Student: The target is the chemotaxis protein CheW from Myxococcota: MPEALIDVLLLEVDGRRIGLPASLVVEVLPSAAVEPLPDAPPAVEGVLNVRGEVLPVISMRHRLGMPPRSPTVDDHLVRVESGGRHLLLRVDRALDLIGVDPWRLRELDAARGAVATPEGTLVVQDAERFLTVEELETLDL

The starting binder is a nanobody, numbered sequentially along its chain: DVQLQASGGGSVQAGGSLRLSCVASQNLSIKTREGWYRQVPGSQRERVALIWLNATFYAGSVEGRFTISRDNAKNSIYLQMNNLKPEDSAVYYCRADDGEVYWGQGTQVTVSS

Structure prediction before any mutation:
């Protein structure tokens, strides 16, 4: 039997398409004001209270080494779960939910959790790759 | 076994509005992919709108004119269709996908010049 397609949330960051396995996604939120966190790692914009849960907000532009841009009201915050932790990822847009051949996903997993396809899509396999172990320990969340 | 009941179709003049409703027979997980498709005779069904985890996605031909929404308390999704055009005439179907695919029966939308 052929393997079933893997659902991937297609995102946009600095004009590039980023794929995130749907199994990691808890919810998609509109942009919101983020409370700054003193001495946070550079990729961490601060924190946001989501229905009583205080979650770190990660700049995907910074994590992916893209040119900085001030957050806008049109951004989206993607809540992800990995290893029992929840994080919010700031992205420019949520574009679509698509099915991806598992072989393509395995091929993309070879780089630092993301590989560009000929269409320019980067697929991120693990939300924990957006923060290092040291960064997670600093947040103490 | 989920059953979907679509309603709200009808005839309207160009520039008008209609609101479609789709009621599920039981609660669906927030992770269920729910959406609206349409079909013109002789063509394949095309996705018009999708809602998943509160994110919404639209076909380019309807973006800015159509709005999908979900009311969890009523196990329902809606499609608000504004500024309707004759090319929007089709049979509209709601769809839910939680690993199993469910289709509602069609509801006809007819937009006259």
């Amino acid at each position: 039997m052929p393997e079933a397609l893997i659902d991937v949330l297609l995102l946009e960051v600095d004009g590039r398409r980023i794929g995130l396995p749907a199994s990691l996604v808890v919810e998609v939120l509109p942009s919101a004001a983020v409370e700054p966190l003193p001495d946070a790692p550079p990729a961490v914009e601060g924190v946001l209270n989501v229905r009583g849960e205080v979650l770190p907000v990660i700049s995907m532009r910074h994590r992916l080494g893209m040119p900085p841009r001030s957050p806008t009201v049109d951004d989206h915050l993607v809540r992800v779960e990995s290893g029992g932790r929840h994080l919010l990822l700031r992205v420019d847009r949520a574009l679509d939910l698509i099915g991806v051949d598992p072989w393509r996903l395995r091929e993309l997993d070879a780089a630092r959790g993301a590989v560009a396809t000929p269409e320019g899509t980067l697929v991120v396999q693990d939300a924990e790759r957006f923060l290092t172990v040291e960064e997670l320990e600093t947040l103490d969340l | 076994d989920v059953q979907l009941q679509a309603s709200g179709g009808g005839s309207v003049q160009a520039g008008g509005s209609l609101r479609l409703s789709c009621v599920a027979s039981q609660n669906l997980s927030i992770k269920t992919r729910e959406g609206w498709y349409r079909q013109v005779p002789g063509s394949q069904r095309e996705r018009v709108a999708l809602i998943w985890l509160n994110a919404t996605f639209y076909a380019g031909s309807v973006e800015g004119r159509f709005t999908i929404s979900r009311d969890n308390a009523k196990n329902s999704i809606y499609l608000q269709m504004n500024n309707l055009k004759p090319e929007d005439s089709a049979v509209y179907y709601c769809r839910a996908d939680d690993g199993e695919v469910y289709w509602g029966q069609g509801t006809q939308v007819t937009v006259s010049s």

Where do they meet?

Tutor: Mostly along CheW's strands. The binder's CDR2 lays Trp52, Leu53, Ala55 and Phe57 over a hydrophobic patch that includes target Leu9, Val25, Val28, Leu95 and Leu97. Binder Arg33 and Arg47 form salt bridges with target Asp7 and Asp96, respectively. All structures and outcomes here are computed rather than measured, so real binding may differ. Each trial mutates the best binder so far, the parent.

Student: What comes of Leu50 to Trp, Asn54 to Ser and Phe57 to Trp, all in CDR2?

Tutor: Predicted binding is much weaker. In the parent, Phe57 rests against target Ala94, Leu95 and Asp96, while Leu50 and Asn54 graze target Leu97 and Val28. The variant has no reliable pose; perhaps two tryptophans crowd the interface.

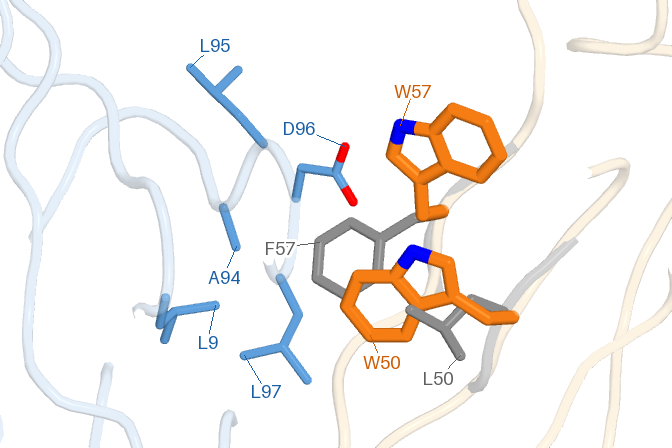
Phe57 to Trp and Leu50 to Trp on the parent's pose, with old side chains gray, new ones orange, and target residues including Leu95 and Leu97 blue. Only one of the repeated predictions is pictured each time, with dashes for its possible hydrogen bonds; the description keeps to bonds found in a majority of the models.

Student: And Ile30 to Val in CDR1, with Ala55 to Leu?

Tutor: This comes out ahead in the prediction and becomes the parent. Ala55 reaches only target Val28, whereas Leu55 also meets target Leu9 and Ala94, plausibly burying more hydrophobic surface. Binder Arg47 and Asn54 gain hydrogen bonds to the backbone of target Leu97 and Val28. Position 30 makes no steady contact either way, though it may contribute.

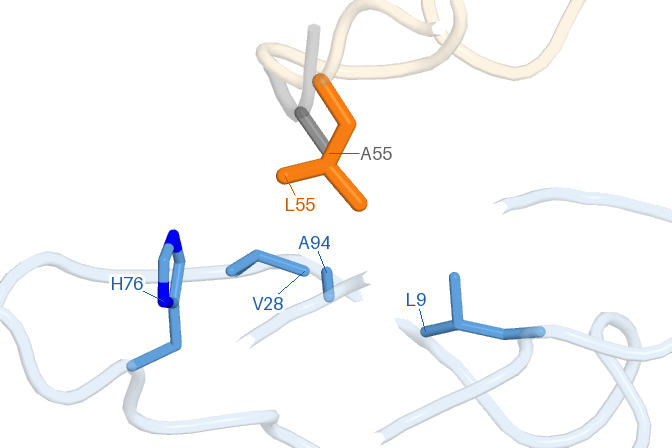
Ala55 to Leu beside target Leu9, Val28 and Ala94.

Student: What about Lys31 to Leu in CDR1, with Trp52 to Leu?

Tutor: The pair is predicted to be very damaging. Trp52 covers target Leu9, Ala22, Val25 and Leu97, while Lys31 only brushes target Val25 and Val26. No convincing pose remains, possibly because leucine cannot replace the broad ring.

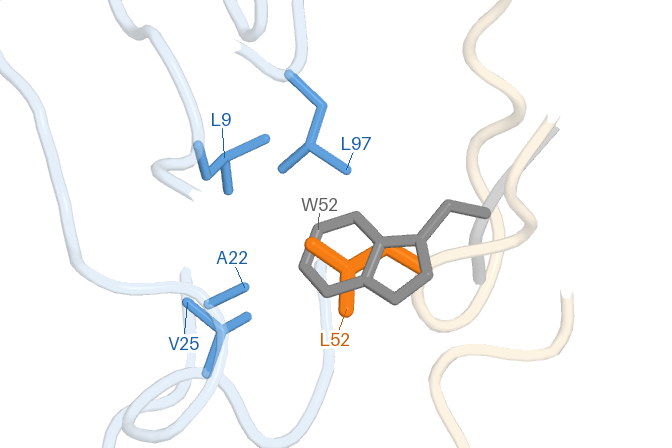
Trp52 to Leu among target Leu9, Ala22, Val25 and Leu97.

Student: Leu50 to Arg, Asn54 to Gln and Phe57 to Pro?

Tutor: That is far inferior by the score, with no dependable pose. The parent's Leu50 and Phe57 both lean on target Leu97, and its Asn54 bonds to CheW's backbone. Arginine brings charge to a greasy contact, glutamine lengthens the bonding side chain, and proline may distort the binder's strand.

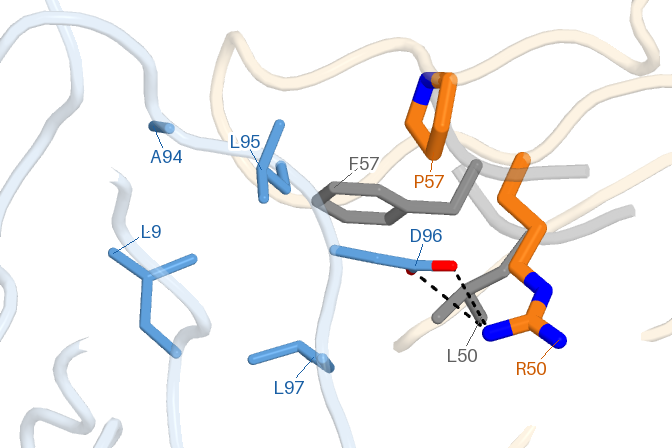
Phe57 to Pro and Leu50 to Arg near target Leu95, Asp96 and Leu97.

Student: How do Leu53 to Val, Asn54 to Asp and Leu55 to Ala fare?

Tutor: They fall far behind in the prediction. Position 53 touches CheW lightly either way. Asp54, whose side chain cannot donate a hydrogen bond, loses the link to target Val28, and Ala55 gives up target Leu9 and Ala94. Either loss could matter.

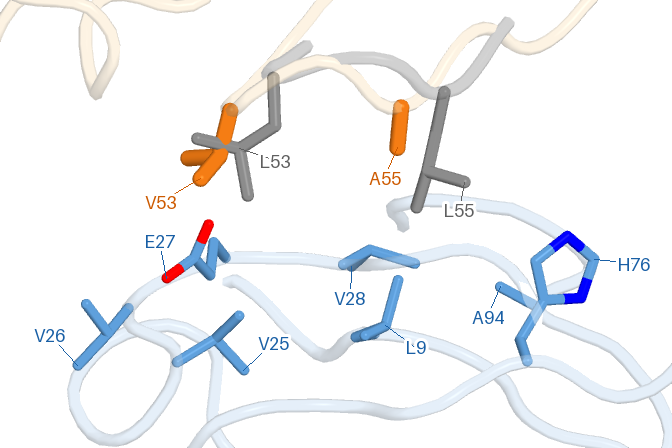
Leu55 to Ala and Leu53 to Val near target Leu9, Glu27, Val28 and Ala94.

Student: And Arg33 to Leu in CDR1, with Leu50 to Ile and Phe57 to Tyr?

Tutor: This is expected to be a much weaker binder. All three parent residues contact target Leu97, and Arg33 also pairs with target Asp7. The variant cannot be placed confidently, so lost charge, altered branching and the added hydroxyl all remain suspects.

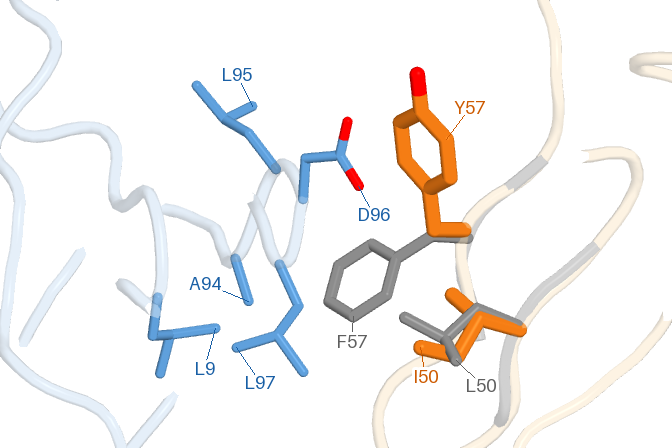
Phe57 to Tyr and Leu50 to Ile on the parent's pose, near target Leu95, Asp96 and Leu97.

Student: What of Arg33 to Pro, Trp52 to Phe and Leu53 to Val?

Tutor: Predicted binding is stronger, and all three carry forward. Pro33 loses the salt bridge but still meets target Leu97. Phe52 keeps tryptophan's partners with a smaller ring, and Val53 settles against target Glu27. Binder Phe57 loses target Ala94 and Leu97, so the contacts do not clearly explain the gain.

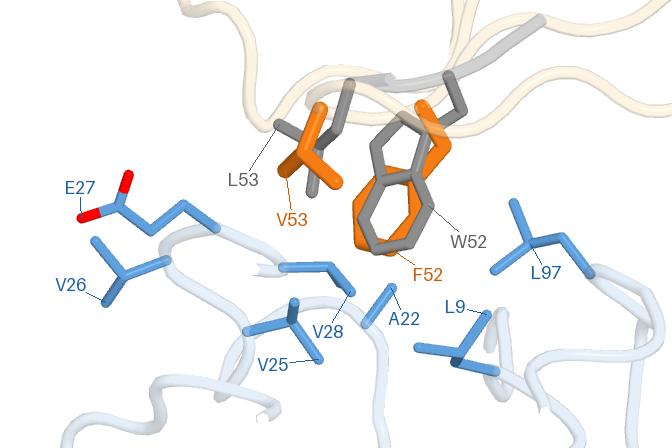
Trp52 to Phe and Leu53 to Val beside target Ala22, Val25, Glu27 and Leu97.

Student: Pro33 to Leu, Leu50 to Thr and Phe57 to Tyr?

Tutor: The trial ends far behind in the prediction, without a trustworthy pose. The parent's Pro33 and Leu50 touch target Leu97, and its Phe57 lies on target Leu9, Leu95 and Asp96. New hydroxyls may suit this largely nonpolar surface poorly.

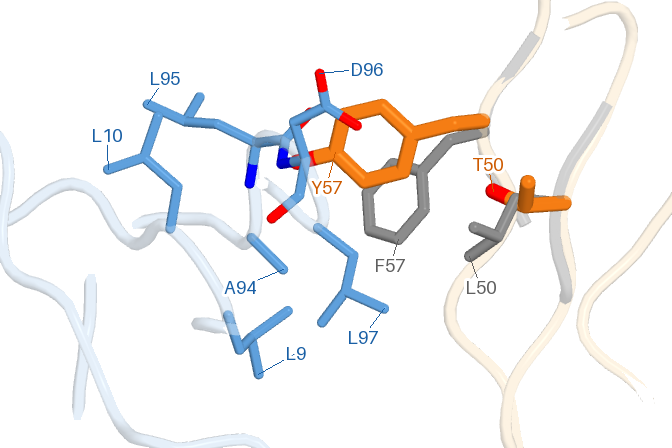
Phe57 to Tyr and Leu50 to Thr on the parent's pose, near target Leu9, Leu95 and Leu97.

Student: What happens with Leu50 to Arg and Leu55 to Arg?

Tutor: Predicted binding is far weaker. Arg50 keeps target Leu97 and, like binder Arg95, gains a salt bridge to target Asp7. Arg55 keeps target Val28 and hydrogen-bonds to target His76, but loses CheW's Leu9 and Ala94. The new polar contacts probably fail to repay the lost packing and the cost of stripping water from charges.

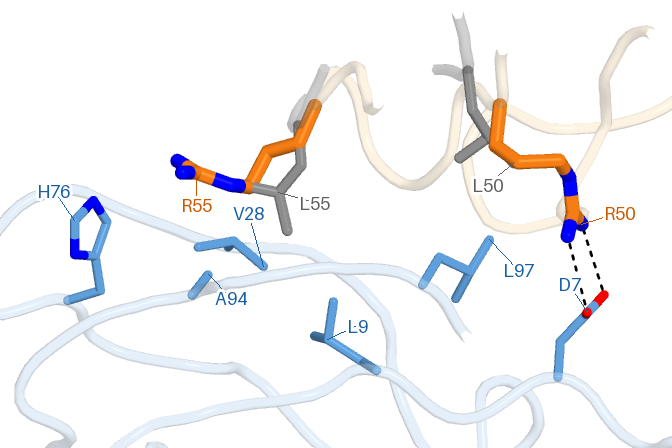
Leu55 to Arg and Leu50 to Arg near target Asp7, Val28, His76 and Leu97.

Student: And Phe52 to Lys with Leu55 to Met?

Tutor: Together they are predicted to be severely damaging. Phe52 and Leu55 share the hydrophobic patch around target Leu9, and their replacements yield no reliable pose. Burying lysine's charge there is a plausible cause, though methionine may contribute.

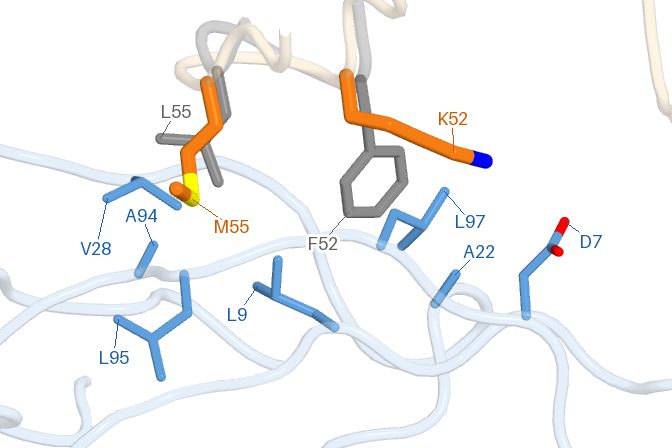
Phe52 to Lys and Leu55 to Met on the parent's pose, near target Leu9, Ala22 and Val28.

Student: How about Pro33 to Thr, Phe52 to Tyr and Phe57 to Leu?

Tutor: By the score it is greatly inferior, and its placement is uncertain. The parent's three rings lie on the patch around target Leu9 and Leu97. Adding two hydroxyls while removing the flat ring at binder position 57 may spoil that fit.

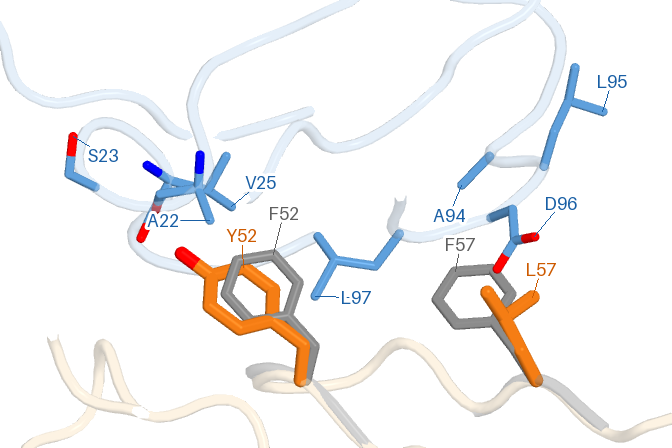
Phe52 to Tyr and Phe57 to Leu on the parent's pose, near target Ala22, Val25 and Leu95.

Student: Phe52 to Trp and Leu55 to Ala, with Asp97 to Asn in CDR3?

Tutor: A much weaker binder is expected. Asparagine removes a negative charge close to target Asp7, which should help, yet no convincing pose emerges. Shortening Leu55 may cost its hold on target Leu9 and Ala94, but the starting binder docks with Trp52 and Ala55, so that explanation is incomplete.

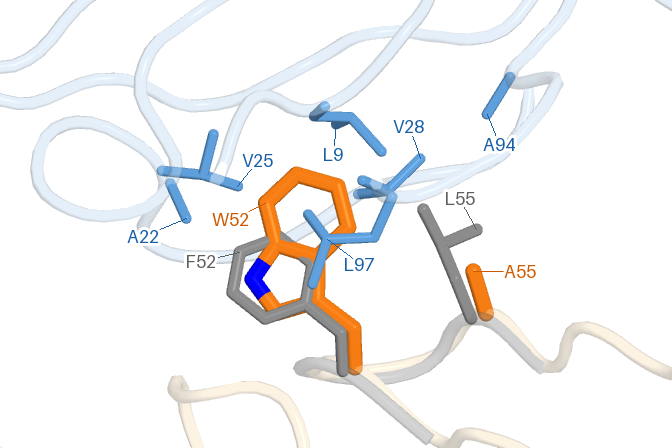
Phe52 to Trp and Leu55 to Ala on the parent's pose, near target Leu9, Val25 and Val28.

Student: What about Glu34 to Met in CDR1, with Asp97 to Ser and Glu100 to Leu in CDR3?

Tutor: This is superior by the score and becomes the parent. Binder Ser97 replaces a likely repulsion from target Asp7 with a hydrogen bond. Leu100 lies against target Pro2 and Ala4, where glutamate has no steady contact, and binder Gly99 bonds backbone to backbone with target Leu5. Phe52 loses target Leu9, and position 34 still has no lasting contact. The mutations' separate shares are unknown.

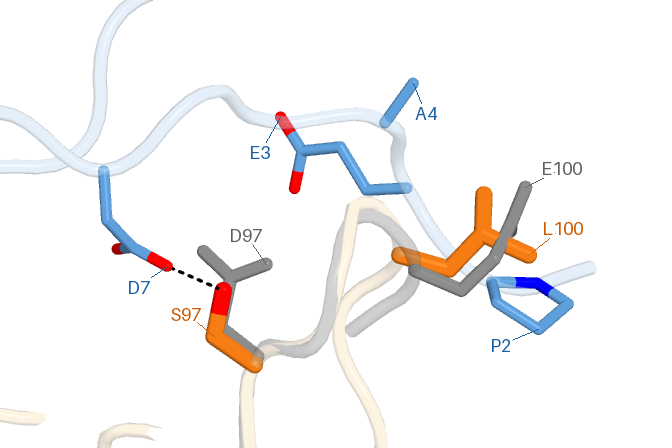
Glu100 to Leu and Asp97 to Ser near target Pro2, Ala4 and Asp7, with the old binder laid onto the new pose.

Student: And Phe52 to Tyr with Leu100 to Arg?

Tutor: Predicted binding is weaker. Tyr52 adds target Leu9 and a hydrogen bond to the backbone of target Ala22. However, Arg100 loses target Ala4, and binder Gly99 loses its backbone bond, which may outweigh those gains.

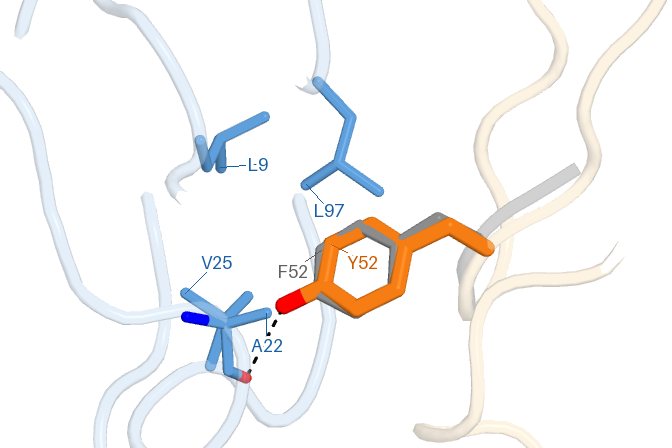
Phe52 to Tyr among target Leu9, Ala22, Val25 and Leu97.

Student: Leu55 to Met, Ser97 to Arg and Leu100 to Tyr?

Tutor: They come out behind in the prediction. Arg97 forms a salt bridge with target Asp7, but Met55 loses target Leu9 and Tyr100 loses target Ala4. Backbone bonds from binder Gly99 and Val101 to target Leu5 and Glu3 also vanish, suggesting that bulkier side chains displace CDR3.

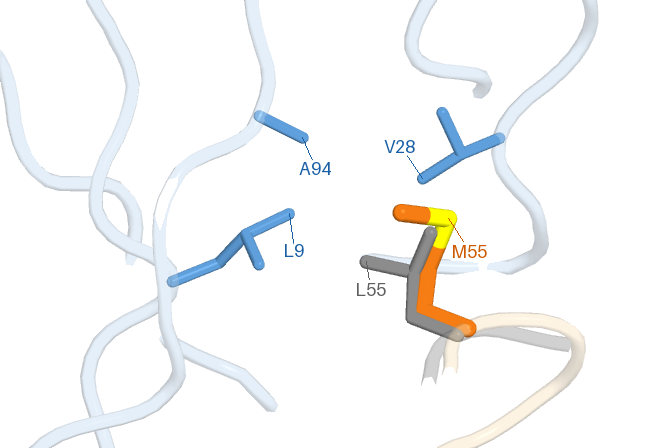
Leu55 to Met beside target Leu9, Val28 and Ala94.

Student: What follows from Phe52 to Val and Asn54 to Lys?

Tutor: Predicted binding drops sharply, leaving no dependable pose. Phe52 spans target Ala22, Val25 and Leu97, and Asn54 bonds to the backbone of target Val28. Valine may be too small for the first role, and lysine too long for the second.

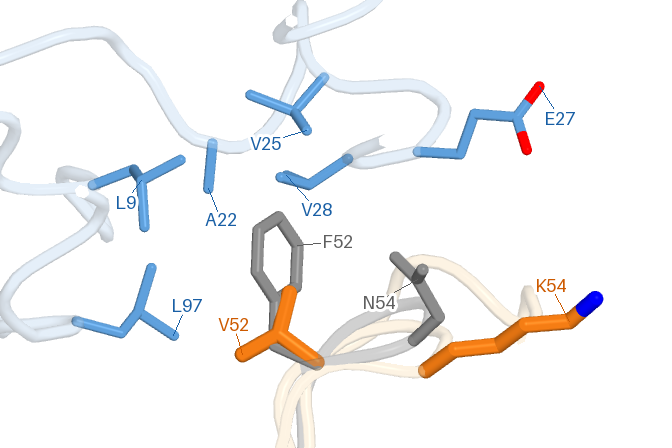
Phe52 to Val and Asn54 to Lys on the parent's pose, near target Ala22, Val25 and Val28.

Student: And Lys31 to Tyr, Phe57 to Lys and Gly99 to Leu?

Tutor: These are predicted to be highly damaging. In the parent, Lys31 bonds to the backbone of target Ser23, Phe57 covers target Leu95 and Asp96, and Gly99 pairs with target Leu5. The variant has no credible pose, perhaps because all three CDRs are disturbed together.

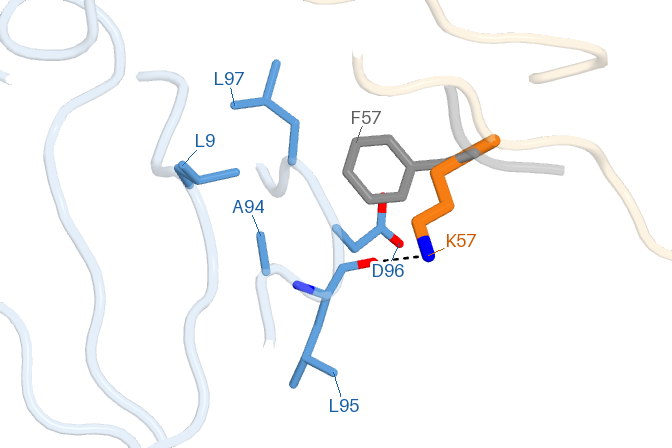
Phe57 to Lys near target Leu95, Asp96 and Leu97.

Student: Which design is best overall?

Tutor: The current parent, whose predicted binding is far stronger than the starting binder's: DVQLQASGGGSVQAGGSLRLSCVASQNLSVKTPMGWYRQVPGSQRERVALIFVNLTFYAGSVEGRFTISRDNAKNSIYLQMNNLKPEDSAVYYCRASDGLVYWGQGTQVTVSS

It carries Ile30 to Val, Arg33 to Pro, Glu34 to Met, Trp52 to Phe, Leu53 to Val, Ala55 to Leu, Asp97 to Ser and Glu100 to Leu.

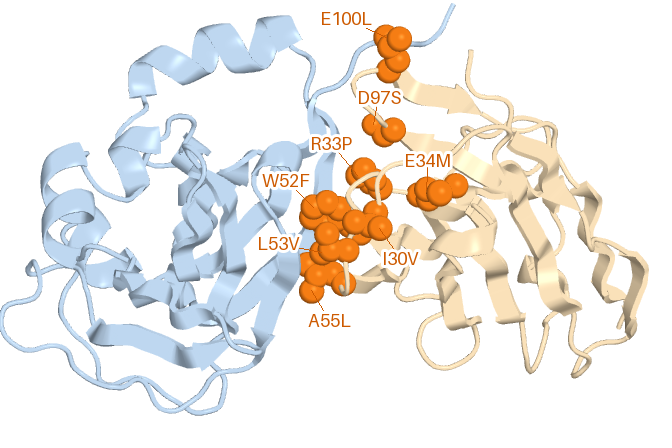
The final complex, with CheW pale blue, the binder pale orange, and side chains that differ from the start as orange spheres.

Student: So what does CheW want from a binder?

Tutor: The predictions favor hydrophobic CDR2 side chains on its nonpolar patch: Leu50, an aromatic ring such as Phe52, Leu55 and Phe57. Around these, binder Pro33 meets target Leu97, binder Lys31 and Asn54 bond to CheW's backbone, and framework Arg47 pairs with target Asp96. In CDR3, they favor small, neutral Ser97 beside target Asp7, Leu100 against target Pro2 and Ala4, and backbone pairing through binder Gly99 and Val101.

They disfavor charge at binder positions 50, 52, 55 and 57, losing the ring at 52, replacing Phe57, and gaining salt bridges at the expense of packing or backbone bonds. Since every trial combines mutations, each preference is an inference.